# Changing a nanobody's interface with a Streptomyces proteinase inhibitor

The target is an SSI family serine proteinase inhibitor from Streptomyces: MSIRYARAARSVPFLATTAAALAISMATPAMAAAPPGPSADLGILVFHGDDIRQYGLECAPDGGSHPDAGTACDQLRKVDGNLLTLRPGSHPACQKPETDPVDVEIMGRWNGMITVFNERYPNPKCAEVSAGLVVPVH

The starting binder is a nanobody of 113 residues: QVQLQESGGGLVQPGGSLRLSCAASGTIFSLLPMGWYRQAPGKERELVASITSEGRTRYAESVEGRFTISRDNVKNTLYLQMNSLKPEDTAMYYCRDLFFGSWGQGTQVTVSS

Co-folded model of the target and the binder:
């Protein structure tokens, strides 16, 4: 009672030492890559009646306390951070008397550049149609 | 970030006036929207007045016509002129940087009846 299986160990020692890899691995600590696209860090203030609402908007990566940073950042990327595109236009809501004004103030950085915006809208509907993708208006 | 210091509070008779000041340092004051808040004993802190970086003002209904918020961007100072003071205006008054959310330590206003 003894069955001996002699298995020839065909071990190919794939212990090819990569000493060059050790030298490369000491070259630098990995730095975080810059996020893709223009970065932004914007503060948004909305003044309406006795209420002041504040939002932080970050882009690349999209985030902050803004309720829909992805949509806001996509809109800003389309205009390369040109906040003048948020001004009242020809929409009928913006042609009404200033009876329920909304003030909006934006400040921060877009692509490293200081960016500011200050506008008064005659009513919340005008603010919504002009800037609502970027500025949360209630 | 921004440091805020209020002054100008005190004891005043009903119908009197006070001018509060808030000195700002540590950032570019002219870019900051600013506000005055007050807190009476046992009440929540409430907005009294606000001013945008471009000088647009808003007031709580209870103080409109009596209080005036203003700013001096050369002196980096926020003001609250309070006229026709009433006992219900008695509170600790705070200035606030509305952009970064910094508060001053407050100045007491007491209107004795």
């Amino acid at each position: 009672m003894s069955i001996r299986y002699a298995r020839a160990a065909r071990s190919v020692p794939f212990l090819a030492t990569t000493a060059a890899a050790l030298a490369i691995s000491m070259a630098t600590p990995a730095m975080a890559a810059a996020p893709p696209g223009p970065s932004a860090d914007l503060g948004i203030l909305v003044f309406h009646g006795d209420d002041i609402r504040q939002y932080g908007l970050e882009c690349a990566p999209d985030g902050g306390s803004h309720p829909d940073a992805g949509t806001a950042c996509d809109q800003l990327r389309k205009v390369d951070g040109n906040l003048l595109t948020l001004r009242p236009g020809s929409h009928p809501a913006c042609q009404k008397p200033e009876t329920d004004p909304v003030d909006v103030e934006i400040m921060g950085r877009w692509n490293g550049m200081i960016t500011v915006f200050n506008e008064r809208y005659p009513n919340p509907k005008c603010a919504e149609v002009s800037a609502g993708l970027v500025v949360p208006v209630h | 970030q921004v440091q805020l210091q209020e002054s100008g509070g005190g004891l005043v008779q009903p119908g009197g006036s006070l001018r509060l000041s808030c000195a700002a340092s540590g950032t570019i004051f002219s870019l900051l929207p600013m506000g005055w808040y007050r807190q009476a004993p046992g009440k929540e802190r409430e907005l009294v007045a606000s001013i945008t970086s471009e000088g647009r003002t808003r007031y709580a209904e209870s103080v409109e016509g009596r209080f005036t918020i203003s700013r001096d961007n050369v002196k980096n100072t926020l003001y609250l002129q309070m006229n026709s003071l009433k006992p219900e205006d008695t509170a600790m008054y705070y200035c606030r940087d509305l952009f970064f959310g910094s508060w001053g330590q407050g100045t007491q206003v007491t209107v004795s009846s």

The site lies mainly on target strands, where hydrophobic L45, F47, I52 and M107 are accompanied by polar Q54, D103, E105, N118 and R120. The nanobody meets it with all three of its binding loops, CDR1, CDR2 and CDR3. Residues are numbered sequentially along each chain, not by an antibody convention.

All structures and binding effects described here are computed rather than measured. Each round alters the running best, initially the starting binder, and is compared with it.

## CDR2 and the polar side of the site

In round 1, binding with R58G is predicted to worsen. The binder's R58 rests against target F47 and H48, forms a salt bridge with D103 and hydrogen-bonds to the backbone of G49 and P101. Glycine keeps none of this, and binder R56 also loses its hydrogen bond to target N118. These losses probably outweigh any relief from removing a positive charge near target R120. R58 stays.

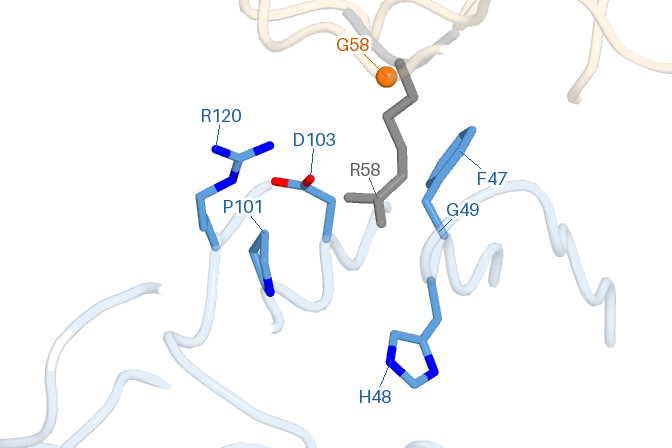
R58G, with the old side chain in gray, the new residue in orange and target F47, H48, G49, P101, D103 and R120 in blue. The close-ups each come from a single predicted structure, whose polar contacts are dashed; the discussion ignores those that don't recur across predictions.

In round 2, modelled binding to the target under E54S is improved. The binder's glutamate merely lies against target N118, whereas serine forms a hydrogen bond with it. A short hydroxyl side chain seems to suit this amide better than a long, charged one. The E54S design becomes the running best.

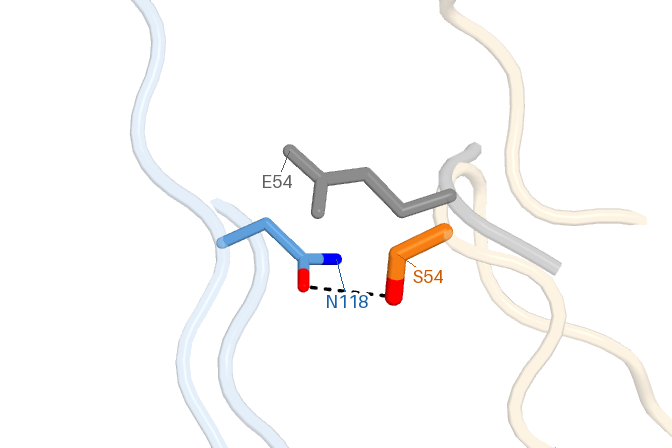
E54S beside target N118.

In round 3, the paired T52N and S53N substitutions greatly reduce predicted affinity. Binder residue 52 trades contact with target D103 for a hydrogen bond to E105, while residue 53 keeps its bond to target N118 but loses its backbone and side-chain bonds to E105. Binder P33 also leaves target F47, and binder R58 lets go of target P101. The larger amides may disturb a close polar fit, though neither can be blamed alone. Both are discarded.

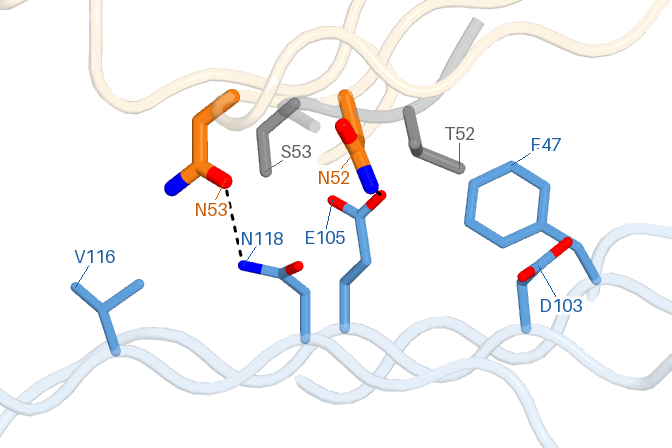
T52N and S53N with target F47, D103, E105, V116 and N118.

In round 4, the binder is altered by R58K. Its predicted grip on the target is thereby greatly loosened. The variant has no reliable modelled placement, so its contacts cannot explain why it fares so poorly. Lysine keeps the charge but lacks arginine's branched array of hydrogen-bond donors, which may be what the target backbone at F47, G49 and P101 requires. Arginine is retained.

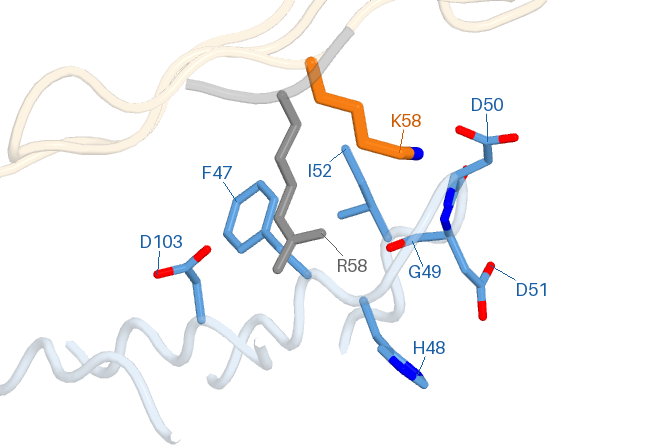
R58K near target F47, G49, D50 and D103.

## Around target F47 and M107

The thing to know about round 5, R56E with L98Y, is that it leaves the predicted interaction about as strong as before. In CDR2, the charge reversal swaps a salt bridge with target D103 for one with target R120. In CDR3, tyrosine keeps leucine's contacts with target F47 and I52, adding L45 and a backbone hydrogen bond to Q54. Binder F99 gains target E105 and I106, but binder S54 loses its bond to target N118. Gains and losses may cancel, and neither change is carried forward.

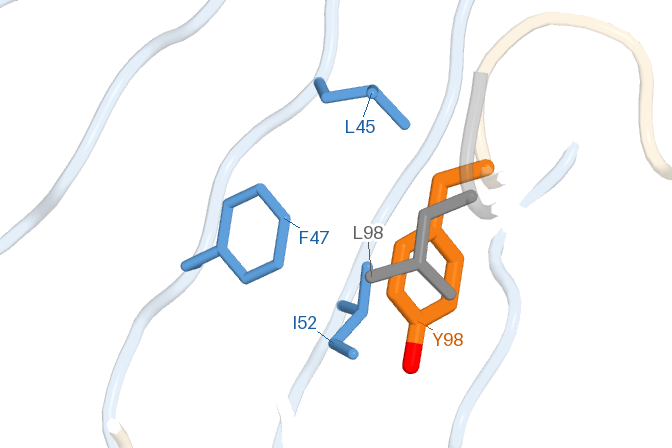
L98Y with target L45, F47 and I52.

The consequence of T52S in round 6 is weakened predicted binding. The binder's threonine sits against target D103, while serine only grazes E105 and N118. Binder R56 picks up target E119, but binder P33 loses target F47, as it does in round 3. Threonine's branched shape may help seat the neighboring loops, and it is kept.

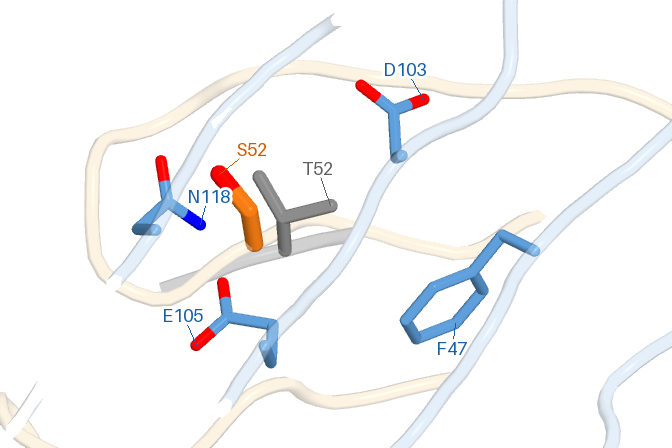
T52S among target F47, D103, E105 and N118.

In round 7, binding with L32M is expected to hold. This CDR1 leucine scarcely reaches target M107, and methionine settles against it. The added hydrophobic contact brings no clear benefit, so L32 remains.

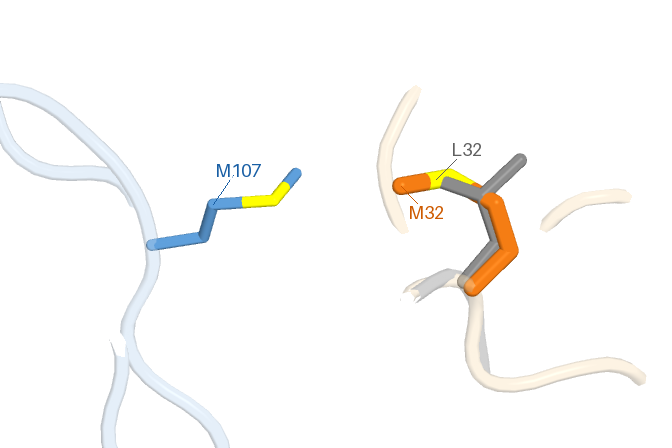
L32M beside target M107.

In round 8, computed binding under P33Y is severely impaired. The CDR1 proline nestles against target L45, F47 and E105, whereas the tyrosine variant cannot be placed with confidence. A plausible inference is that this space is too small for an aromatic ring. The change is dropped.

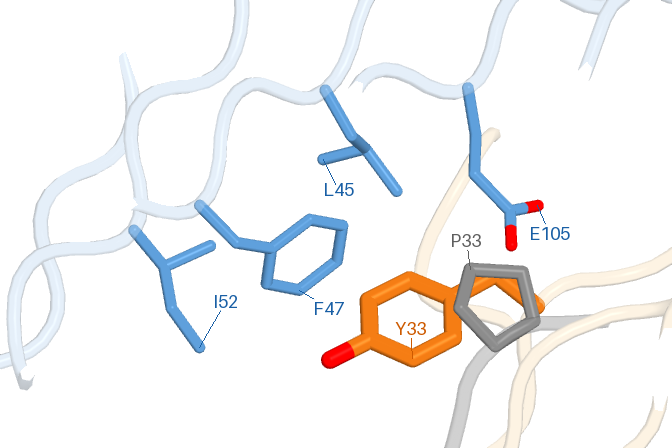
P33Y with target L45, F47, I52 and E105.

In round 9, the L32V substitution is roughly neutral with respect to predicted affinity. Like methionine, valine makes fuller contact with target M107 than leucine does. The position appears to tolerate several hydrophobic shapes, and the running best is unchanged.

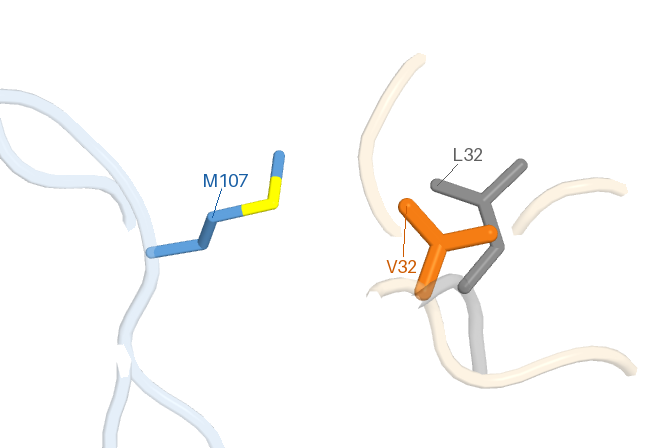
L32V beside target M107.

In round 10, the binder is altered by R56G. Its modelled grip is kept much as it was. The salt bridge to target D103 disappears, and binder L31 loses contact with target M107. However, glycine also removes a positive charge close to target R120. Arginine's attraction and repulsion may nearly balance, which would also fit round 5. The change is not adopted.

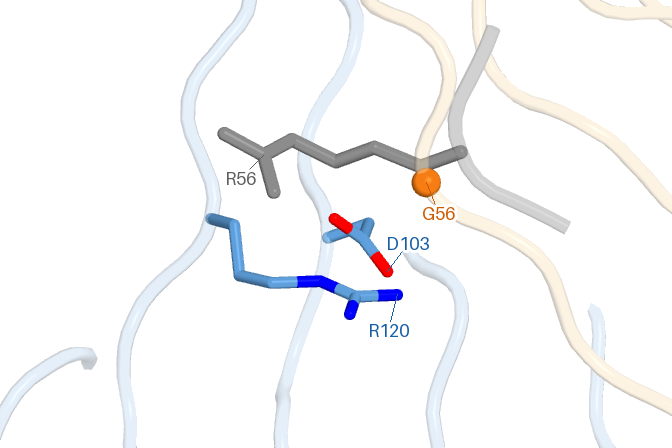
R56G with target D103 and R120.

## CDR3 and the other loops across the target strands

The thing to know about F99V, in round 11, is that it sharply weakens the predicted interaction. The CDR3 phenylalanine covers target G43, L45 and M107, with a backbone hydrogen bond to Q54. No dependable arrangement emerges for valine. Because target G43 has no side chain, it may leave a shallow surface that a flat ring covers better than a short, branched group. The running best keeps F99.

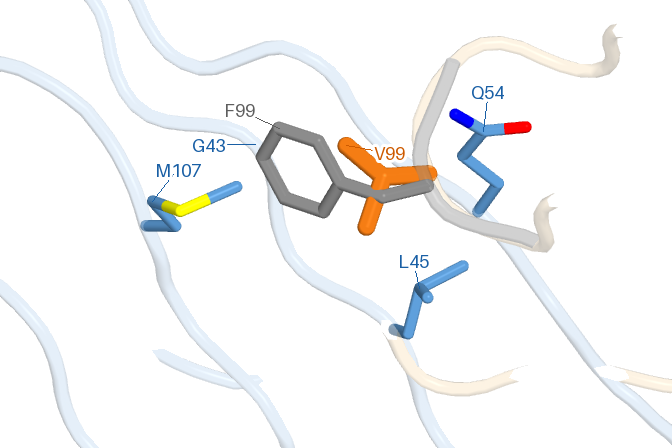
F99V, laid onto the earlier design's pose, with target G43, L45, Q54 and M107.

The consequence of Y59S in round 12 is preserved binding in the prediction. Tyrosine and serine alike only brush target D50, which suggests that this CDR2 position is peripheral. Y59 stays.

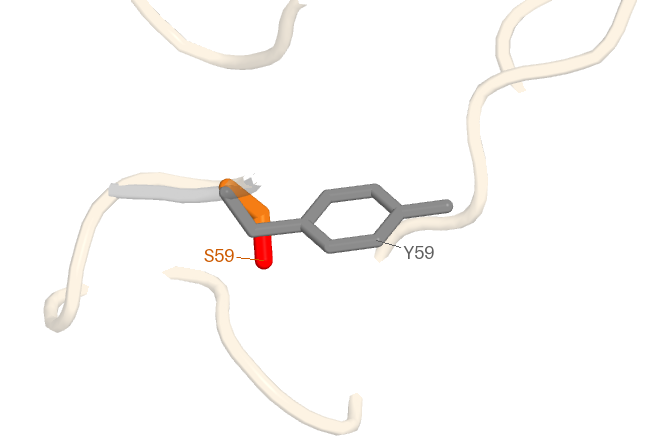
Y59S, with no target residue close enough to be drawn.

In round 13, binding with P33G and F99I is predicted to worsen greatly. Both original residues lean on target L45, and the variant's position on the target is uncertain. Glycine may make CDR1 too flexible, and isoleucine, like valine, offers no ring at binder position 99. Their effects cannot be separated, and neither is kept.

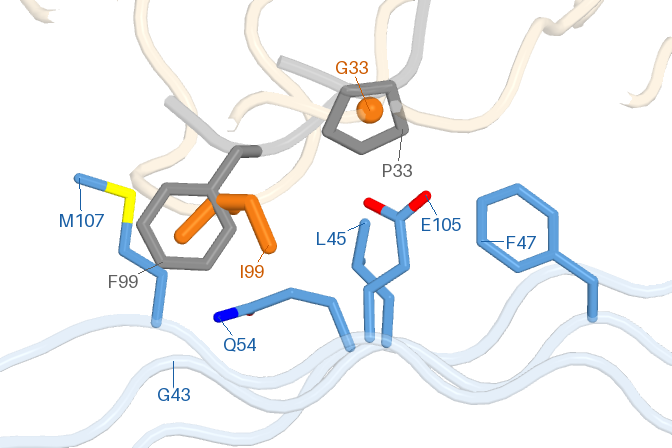
P33G and F99I with target G43, L45, F47, Q54, E105 and M107.

In round 14, predicted binding under S53Y is heavily impaired. The CDR2 serine hydrogen-bonds to target E105 and N118, while the tyrosine variant yields no trustworthy model of the complex. Tyrosine also has a hydroxyl, but probably carries it too far out on too bulky a frame. A need for a small residue would agree with round 3. S53 is retained.

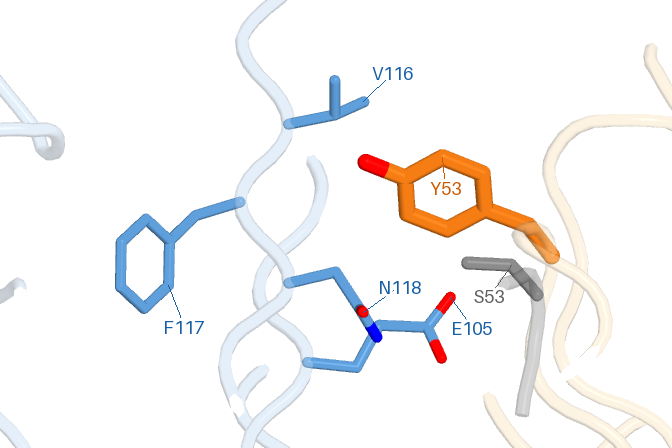
S53Y with target E105, V116, F117 and N118.

In round 15, the P33A and F99H substitutions together enhance predicted affinity. Alanine only skims target L45, F47 and E105, where proline sits closely. Histidine keeps phenylalanine's contacts, including the backbone bond to target Q54, and adds E105 and I106. The nanobody shifts, bringing its L31, L32 and T52 onto target V116, M107 and F47, respectively. In exchange, binder T52 leaves target D103, and binder S54 and R58 lose their hydrogen bonds to target N118 and P101.

Histidine's flat but polar ring may suit a hydrophobic patch bordered by target E105, and alanine may allow the shift without glycine's flexibility. Neither change is tested alone, so the credit belongs to the pair. Both join E54S in the running best.

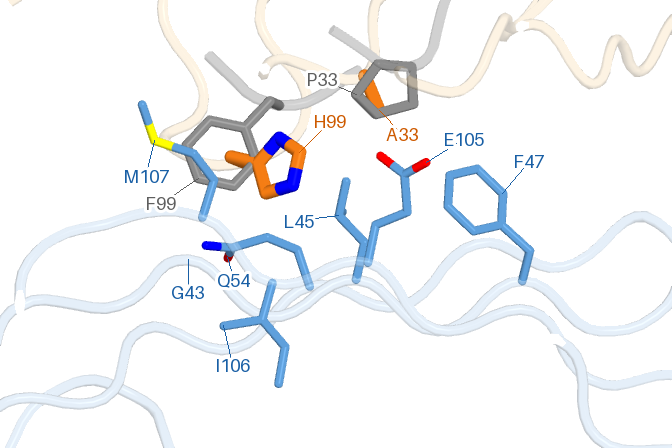
P33A and F99H with target G43, L45, F47, Q54, E105, I106 and M107.

## The flanks of the site

In round 16, the binder is altered by F100G. Its computed grip is thereby loosened. In the running best, this CDR3 ring spreads over target D41, L42, G43, M107 and G108, whereas glycine makes no lasting contact. The nanobody shifts again, and its L31, L32 and T52 lose target V116, M107 and E105. New CDR2 contacts with target F47, H48 and N118 apparently fail to compensate. F100 stays.

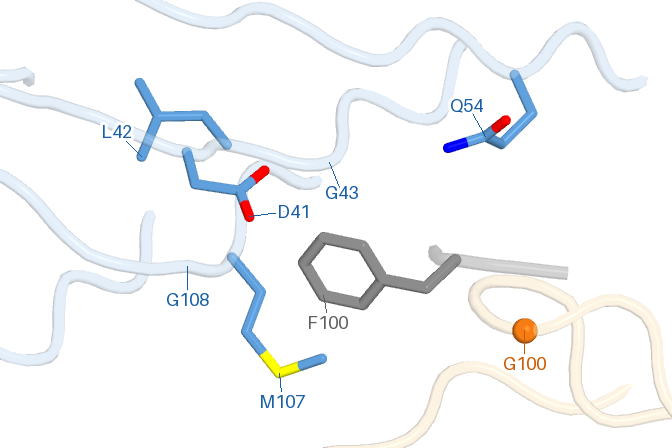
F100G with target D41, L42, G43, Q54, M107 and G108.

The thing to know about S50Y, in round 17, is that it strengthens the predicted interaction. The CDR2 serine hardly reaches target I52, while tyrosine lies against M1, F47 and I52. Binder R58 gives up its contact with target F47 and gains a salt bridge to D50. The ring seems to fill spare room beside hydrophobic side chains, room that binder positions 33 and 53 probably lack. The change is carried forward.

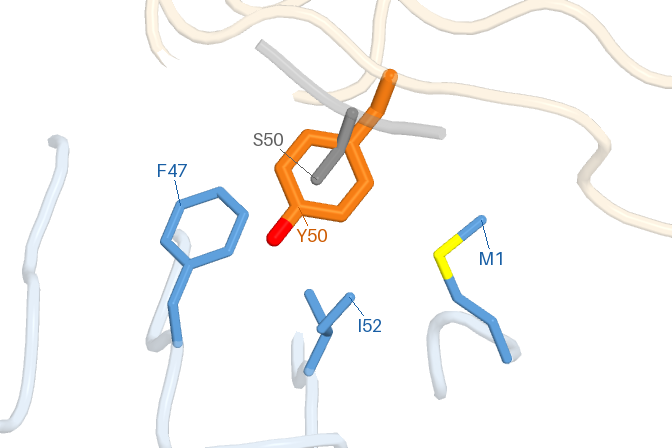
S50Y with target M1, F47 and I52.

## The whole interface

The overall best design combines P33A, S50Y, E54S and F99H. It is predicted to bind far better than the starting nanobody, and its interface is modelled with confidence.

Its sequence is: QVQLQESGGGLVQPGGSLRLSCAASGTIFSLLAMGWYRQAPGKERELVAYITSSGRTRYAESVEGRFTISRDNVKNTLYLQMNSLKPEDTAMYYCRDLHFGSWGQGTQVTVSS

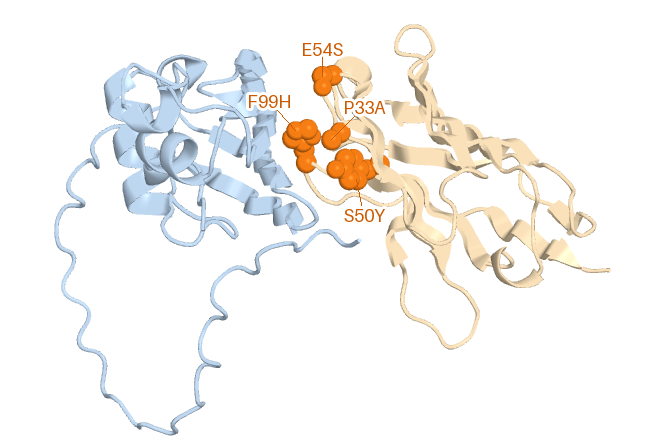
The final complex, with the target in pale blue, the binder in pale orange and the side chains that differ from the start as orange spheres.

Against this target, the predictions favor rings over the hydrophobic faces of the strands. Binder Y50 covers target F47 and I52, binder H99 covers target G43, L45 and M107, and binder F100 extends the contact to target D41 and L42. The support for H99 comes only in partnership with a small alanine at binder position 33.

On the polar side, they favor compact hydroxyl residues at binder positions 52 to 54, with threonine at 52 and S53 bonding to target E105 and N118. They also favor arginine at binder position 58, which in the final model engages the target's G49 backbone and D50. Binder positions 32, 56 and 59 tolerate the alternatives tried.

The changes to avoid in the binder, by these predictions, are tyrosine at 33 or 53, serine at 52, paired asparagines at 52 and 53, glycine or even lysine at 58, and loss of the ring at 99 or 100.